Q: Which surface of this DUF3859 domain-containing protein does the nanobody binder cover?

Target: MAKRKRDIRIRTYGIYTKWDSDSKNLPKVAEITTSVRAVVDVEFGFVASIRGAKNERLEYRIDHPGILDAEGNRRPPFDGVVYVKTNDWNFYLGDTIWEPIADKLGPWHMSIRLGGEVVAEKTFQLYNHESLPG

Starting binder: QVQLQESGGGLVQPGGSLRLSCAASGFIGISAVMSWVRQAPGEGREWVSFIIPLDGSTYYADSVKGRFTIARDNVKNTLYLLMDSLKSDDTAVYYCAKSPSPVSPEEADYWGQGTQVTVSS

The predicted pose of the binder on its target:
């Protein structure tokens, strides 16, 4: 029991380039950042390296800044479950921006849990060019 | 830029089967949601099925559950809809659609041109 210990790390985070079918590798990060300019089709998130957790139940969540449905109600956070595939596994959690931009601005909290415990998380601040500080 | 092109529609008798394909050109992000949406003449759009790539979960409208199967081939960047036990009520134009976020799977930002499915005796 003491010989096997889980090791979870954020490997990369920020803005990612397009992922294609020829790559069996992780999505390629274009910029390491938590400050994301909100433009249509920008892909952002993080890659977690998950070691020693094969077959464990991984819970993930994307908590957005207040995206509304057609009736004007706040949409729930995106939640889901996946089972860890190997003892040396990488998991991408992220999202892509679409119109309208306005309700995507602000904090996006992304997290994963194993055994009920948050084991990786990041908050991304989405902004447009009018709100850039220095 | 994403372009979606459906194929596989046609005329089929009740009880028959069809396999629809949606070939995507350009890259669809890992977080995208891929859907089949149908529209019969004079009717609204009905989300028939979608797949959430992050966990592989699928959704089916009650009207097609148990008869239709959605599948995605990540290598070919192709979405499929296997339609079995077709009924006259399944007659519609079937569209492939892509939504950028699982937070809002019905908010499609790219659509195909559609493929006609006609179930007629």
């Amino acid at each position: 029991m003491a010989k096997r210990k889980r090791d979870i790390r954020i490997r990369t985070y920020g803005i990612y380039t397009k992922w294609d079918s020829d790559s069996k590798n992780l999505p390629k990060v274009a910029e390491i950042t938590t400050s994301v300019r909100a433009v249509v089709d920008v892909e952002f998130g993080f890659v977690a390296s998950i070691r020693g957790a094969k077959n464990e139940r991984l819970e993930y969540r994307i908590d957005h800044p207040g995206i509304l449905d057609a009736e004007g109600n706040r949409r729930p956070p995106f939640d889901g479950v996946v089972y860890v595939k190997t003892n040396d596994w990488n998991f991408y959690l992220g999202d892509t921006i679409w119109e309208p931009i306005a309700d995507k601005l602000g904090p996006w909290h992304m997290s994963i849990r194993l055994g009920g415990e948050v084991v990786a998380e990041k908050t991304f601040q989405l902004y447009n060019h009018e709100s850039l500080p220095g | 830029q994403v372009q979606l092109q459906e194929s596989g529609g046609g005329l089929v008798q009740p009880g028959g089967s069809l396999r629809l394909s949606c070939a995507a050109s350009g890259f669809i992000g890992i977080s995208a949601v891929m859907s089949w949406v149908r529209q019969a003449p004079g009717e609204g759009r009905e989300w028939v099925s979608f797949i959430i790539p992050l966990d592989g979960s699928t959704y089916y409208a009650d009207s097609v559950k148990g008869r239709f199967t959605i599948a995605r081939d990540n290598v070919k960047n192709t979405l499929y809809l296997l339609m079995d036990s077709l009924k006259s009520d399944d007659t519609a134009v079937y569209y492939c659609a892509k939504s950028p976020s699982p937070v809002s799977p019905e908010e499609a930002d790219y659509w195909g041109q559609g493929t006609q499915v006609t179930v007629s005796s």

A: Mostly strands and neighboring loops. Binder CDR1 lies by target K18, W19 and E43, CDR2 by target Y60 and F78, and CDR3 by target R75, D95 and W98. Numbering is sequential along each chain, without an antibody scheme. All structures and binding outcomes here are computed, and none has been measured.

Q: Binder F27 rests against target K18 and W19. Rate F27->Y: helps, hurts, or neutral?

A: It hurts predicted binding badly. The candidate has no reliable pose, so contacts cannot explain why one hydroxyl costs so much in this setting.

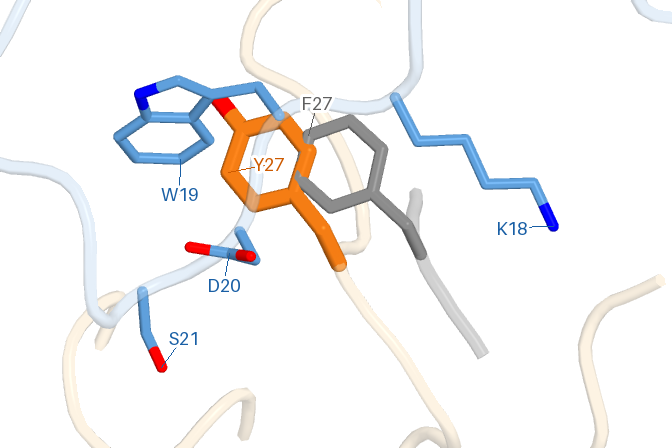
F27->Y is overlaid on the earlier pose near target K18 and W19, with the old side chain gray, the new orange and the target blue. Dashes in these pictures mark polar contacts in a single prediction; a bond that most other predictions lack is treated as absent in the text.

Q: Binder I30 touches target W19, P27 and Y92, while binder D109 sits near the like-charged target D41. Suppose I30->D/D109->R were present. Would this be a poorer binder?

A: Yes, a far poorer one is predicted. Its placement is uncertain. Burying a carboxylate among nonpolar rings may be costly, but neither change is tested alone.

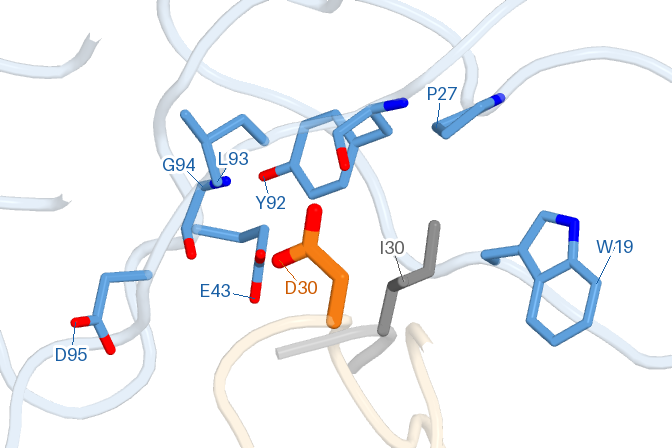
I30->D is overlaid on the earlier pose near target W19, P27 and Y92.

Q: Binder S104 hydrogen-bonds to target R75 and touches both it and W98. True or false: S104->A would boost affinity.

A: True, predicted affinity rises sharply, making this candidate the reference, the design that later changes build on. Alanine keeps only the packing against target R75. A small nonpolar group may suit this spot because serine's hydrogen bond does not repay the cost of shedding water.

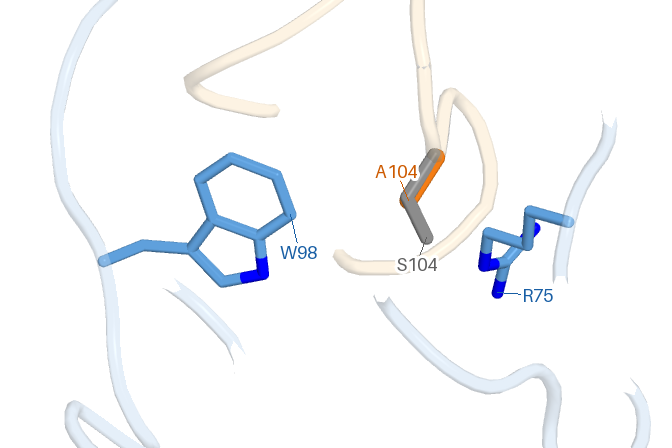
S104->A is shown beside target R75 and W98.

Q: Binder P100 lies against target W98. Does P100->G lose or gain affinity relative to the reference?

A: Neither, as modelled, so proline stays. Glycine only grazes target D95, T96 and W98. The pose shifts and binder I30 gains contacts, which may offset the lost packing.

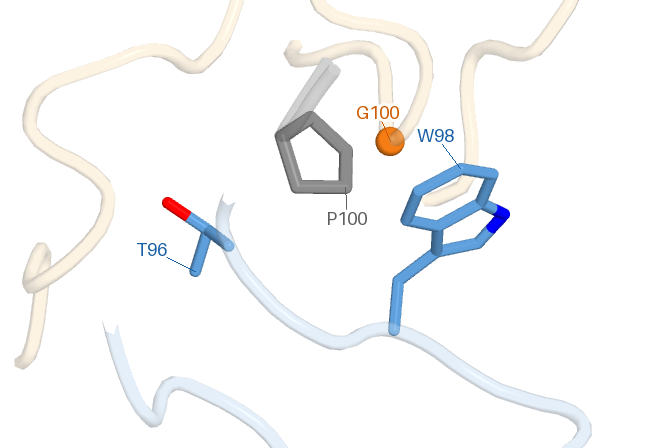
P100->G is shown beside target T96 and W98.

Q: Binder I52 touches target F78, and binder V103 touches target H64 and R75. Does I52->L/V103->L disrupt association?

A: No, predicted association improves, and both changes enter the reference. Binder L103 reaches target H64, P77, F78, W98 and W108, and its backbone hydrogen-bonds to R75, while binder L52 hardly meets target F78. Better filling of that aromatic pocket is plausible, though the two contributions cannot be separated.

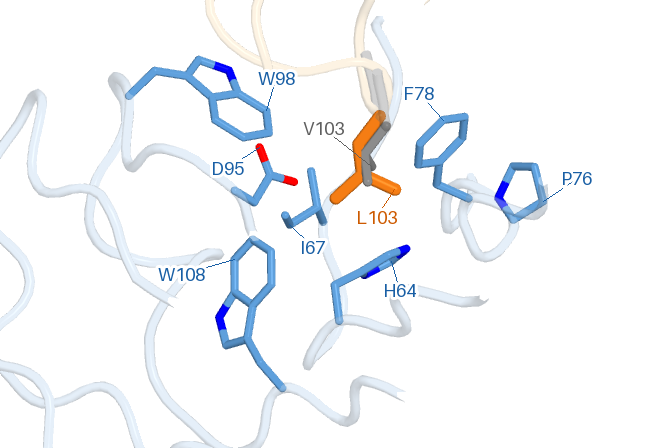
V103->L is shown among target H64, F78, W98 and W108.

Q: Binder P102 sits against target F78. Could P102->R weaken the interaction?

A: Yes, it is expected to weaken it greatly. Arginine forms salt bridges with target D41 and E43 and a hydrogen bond to T96, but the pose moves, and binder F27, L54 and L103 each lose a contact. Reaching the acidic patch seems to unseat all three loops.

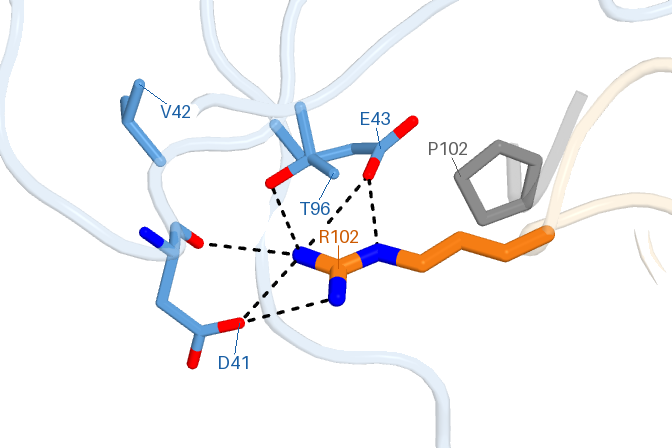
P102->R is shown near target D41, E43 and T96, with the old binder overlaid on the new pose.

Q: Binder E107 makes a salt bridge with target R75 and a hydrogen bond to W98. Does E107->K help, hurt, or leave things level?

A: It helps predicted binding and joins the reference. Lysine gives up both bonds and lies against target W98, while binder P53 and L54 gain packing on target F78, and L54 on F91 too. Its hydrocarbon stem may suit the indole ring and let CDR2 settle closer.

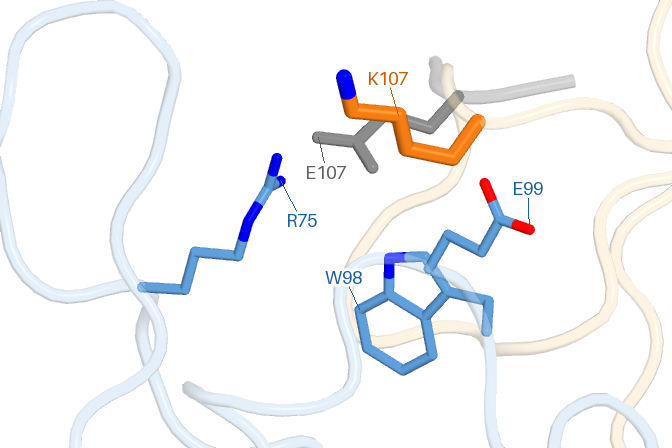
E107->K is shown beside target R75, W98 and E99.

Q: Binder L54 contacts target Y60, F78 and F91, and binder P102 also meets F78. With L54->G/P102->W, would the binder be poorer?

A: Yes, much poorer in the prediction. Tryptophan finds target H64, P76, P77, F78 and D95, but glycine makes little contact and the pose shifts. Stripping leucine from the aromatic patch, adding bulk to CDR3, or both could be responsible.

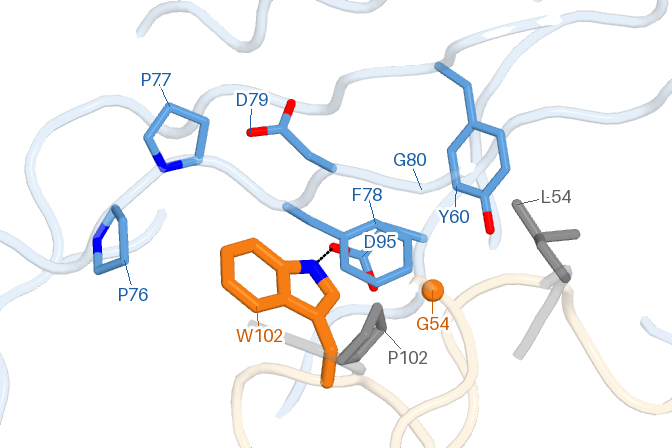
L54->G/P102->W is shown with target Y60, P77, F78 and D95.

Q: Binder L54 covers those three target aromatics, whereas binder A108 has no lasting contact. True or false: L54->I/A108->S would raise affinity.

A: False; computed affinity falls. Isoleucine keeps those partners and adds target L93, but CDR1 contacts rearrange and binder P53 leaves target F78. Branching nearer the backbone may disturb the fit, though the serine could also matter.

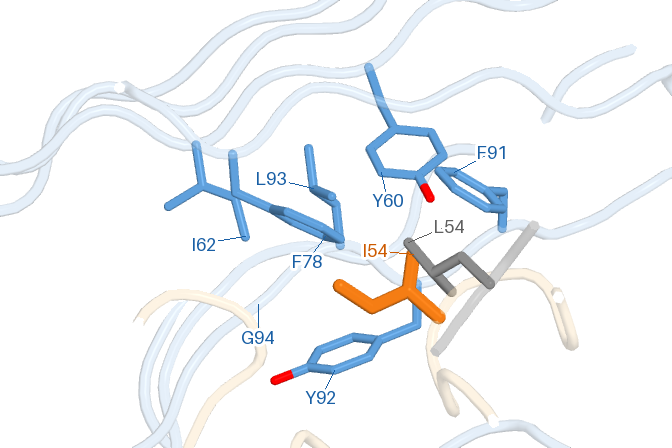
L54->I is shown among target Y60, F78, F91 and L93.

Q: Binder D55 hydrogen-bonds to target Y60 through both backbone and side chain. Does D55->M lose or gain affinity?

A: It loses predicted affinity. Methionine lies against target Y60, F91 and L93 in a shifted pose, and binder L54 loses target Y60. The directional hydrogen bonds probably position CDR2 in a way that greasy contact cannot.

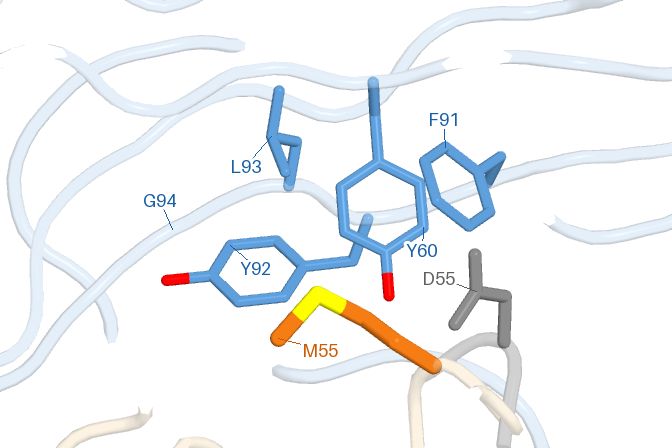
D55->M is shown near target Y60, F91 and L93, with the old binder overlaid on the new pose.

Q: Binder L103 occupies the pocket of target H64, P77, F78, W98 and W108. Does L103->F disrupt association?

A: Yes, modelled association weakens. Phenylalanine retains every partner and adds target I62, so the contacts do not explain the loss. A rigid, flat ring may match the pocket less well than leucine.

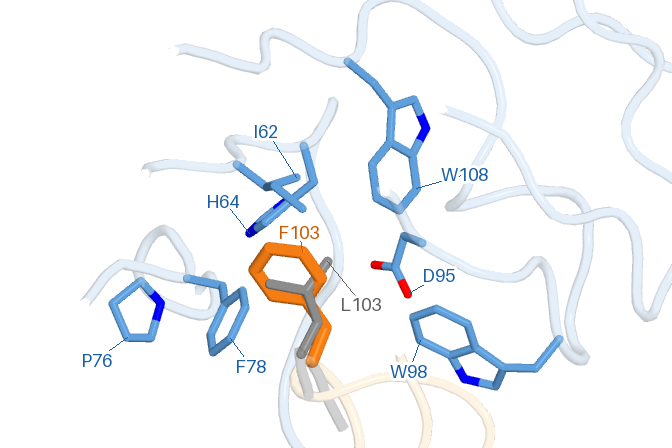
L103->F is shown among target I62, H64, F78, W98 and W108.

Q: Binder F27 touches target K18 and W19, while binder S31 hydrogen-bonds to target E43 and T96 and touches D95. Could F27->Y/S31->Y weaken the interaction?

A: Unlikely; predicted binding stays similar, and the reference stands. Binder Y27 keeps the packing and bonds to target E43, while binder Y31 spreads over target F78, Y92, L93 and G94. F27->Y alone fares badly in the starting binder, so its effect apparently depends on the second tyrosine or the changes already adopted.

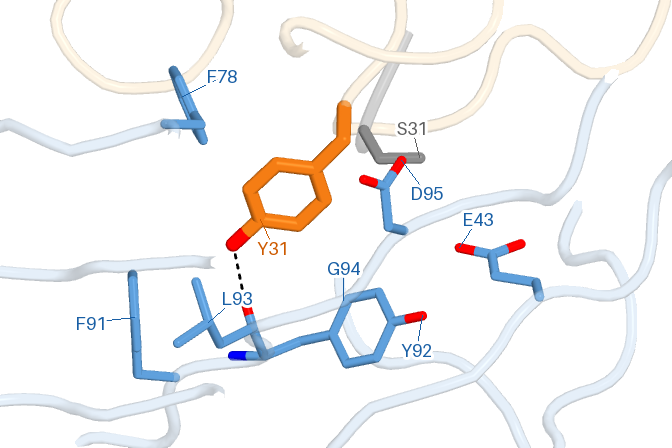
S31->Y is shown near target E43, F78, Y92 and G94.

Q: Binder P53 leans on target F78. How does P53->L rate: helpful, harmful, or neutral?

A: Very harmful to predicted binding. Leucine finds no stable partner, the pose moves, and binder L54 loses target F91. Proline's constrained backbone probably shapes CDR2 for this surface.

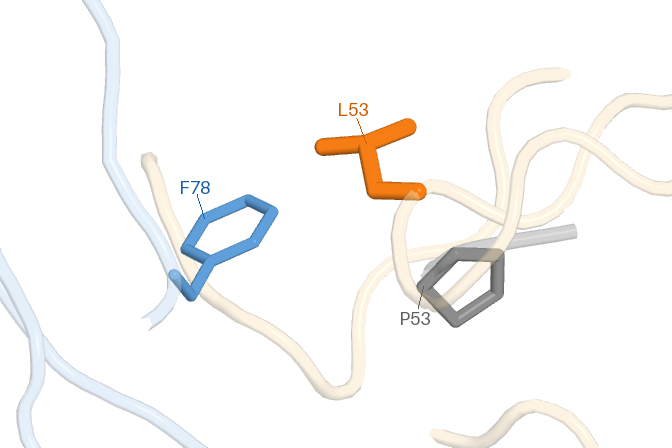
P53->L is shown near target F78, with the old binder overlaid on the new pose.

Q: Binder A104 now rests on target W98. Suppose A104->F were present. Would binding be poorer?

A: Yes, far poorer by prediction. No dependable pose emerges, so the cause is uncertain, but a phenyl ring may not fit where a methyl group does.

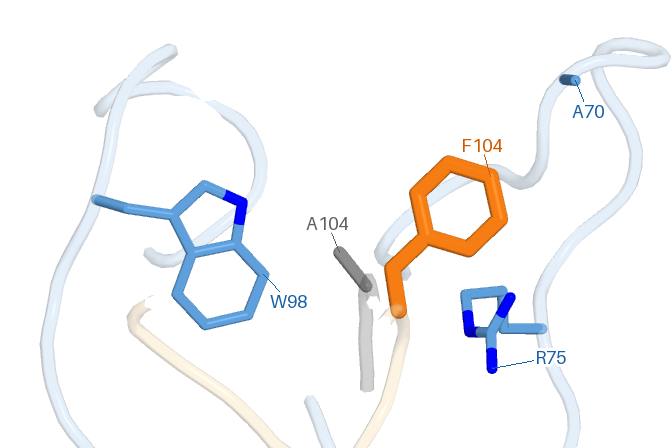
A104->F is shown near target A70, R75 and W98.

Q: Binder P53 touches target F78, and binder K107 touches target W98. True or false: P53->V/K107->Y would boost affinity.

A: False; expected affinity goes down. Tyrosine still meets target W98, but valine has no steady contact, and target F78 loses binder L54 while gaining binder L52. Removing proline may again reshape CDR2, although tyrosine's share is unknown.

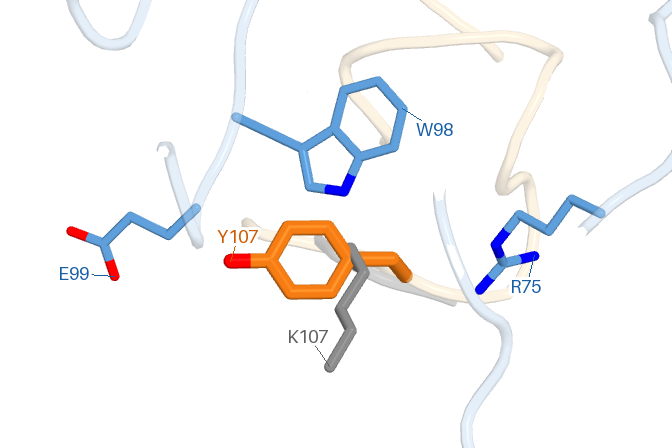
K107->Y is shown beside target R75, W98 and E99.

Q: Binder F27 lies on target K18 and W19, and binder K107 on target W98. Does F27->M/K107->R lose or gain affinity against the reference?

A: It is predicted to lose affinity. Methionine keeps both partners. Arginine leaves target W98, bonds to the backbone of E99 and approaches the positive R75. Charge repulsion, the missing aromatic ring, or reduced CDR2 packing on target F78 could each contribute.

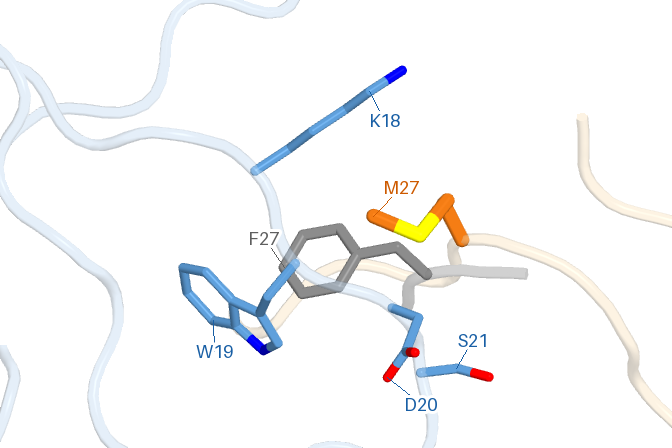
F27->M is shown beside target K18 and W19.

Q: Binder I30 now contacts target W19 and Y92. Does I30->M disrupt association?

A: No, computed association is about the same, and isoleucine stays. Methionine keeps target Y92, trades W19 for P27, and uses its backbone to bond to E43. This patch seems to accept either hydrophobic shape.

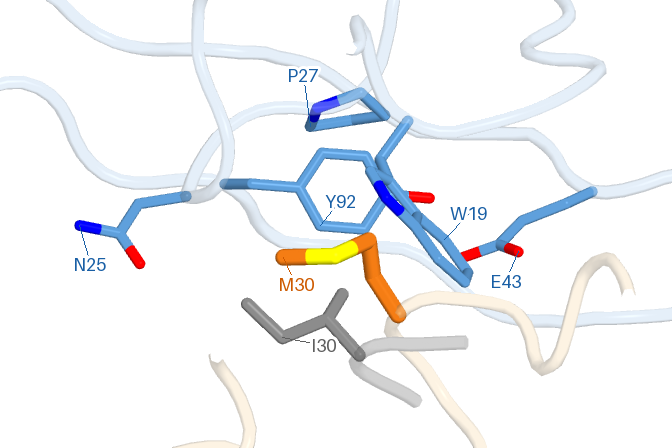
I30->M is shown among target W19, P27, E43 and Y92.

Q: Binder E106 forms a salt bridge with target R75. Could E106->W weaken the interaction?

A: Yes, severe weakening is predicted. Tryptophan only brushes target R75, and binder P53, L54 and L103 each lose a packing contact. With lysine at binder position 107, E106 supplies the only salt bridge to that arginine and probably anchors CDR3.

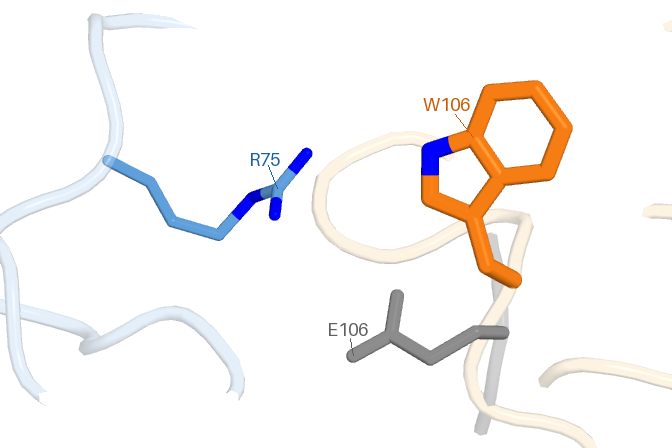
E106->W is shown beside target R75.

Q: Which candidate is best overall?

A: The one carrying I52->L/V103->L/S104->A/E107->K. It is predicted to bind far better than the starting binder, with a confidently modelled interface.

Its sequence: QVQLQESGGGLVQPGGSLRLSCAASGFIGISAVMSWVRQAPGEGREWVSFILPLDGSTYYADSVKGRFTIARDNVKNTLYLLMDSLKSDDTAVYYCAKSPSPLAPEKADYWGQGTQVTVSS

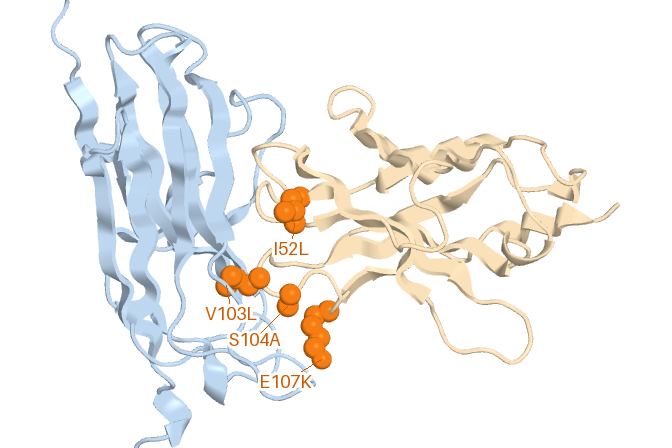
The whole final complex shows the target in pale blue and the binder in pale orange, with side chains that differ from the start as orange spheres.

Q: What does this target want from a binder?

A: The predictions favor well-sized nonpolar groups on its aromatic surface, held by a few polar anchors. In binder CDR3, that means leucine at 103 for the pocket around target H64 and W108, small alanine at 104 and lysine at 107 against target W98, and glutamate at 106 for target R75. In CDR2, they favor proline at 53 and leucine at 54 over target F78, with aspartate at 55 bonding to target Y60. In CDR1, they support keeping phenylalanine at 27 and isoleucine or methionine at 30.

They argue against bulky replacements at binder positions 102 and 104, phenylalanine at 103, and trading either acidic anchor for a hydrophobic side chain. Extra contacts at one position often bring no predicted gain when the other loops lose their hold.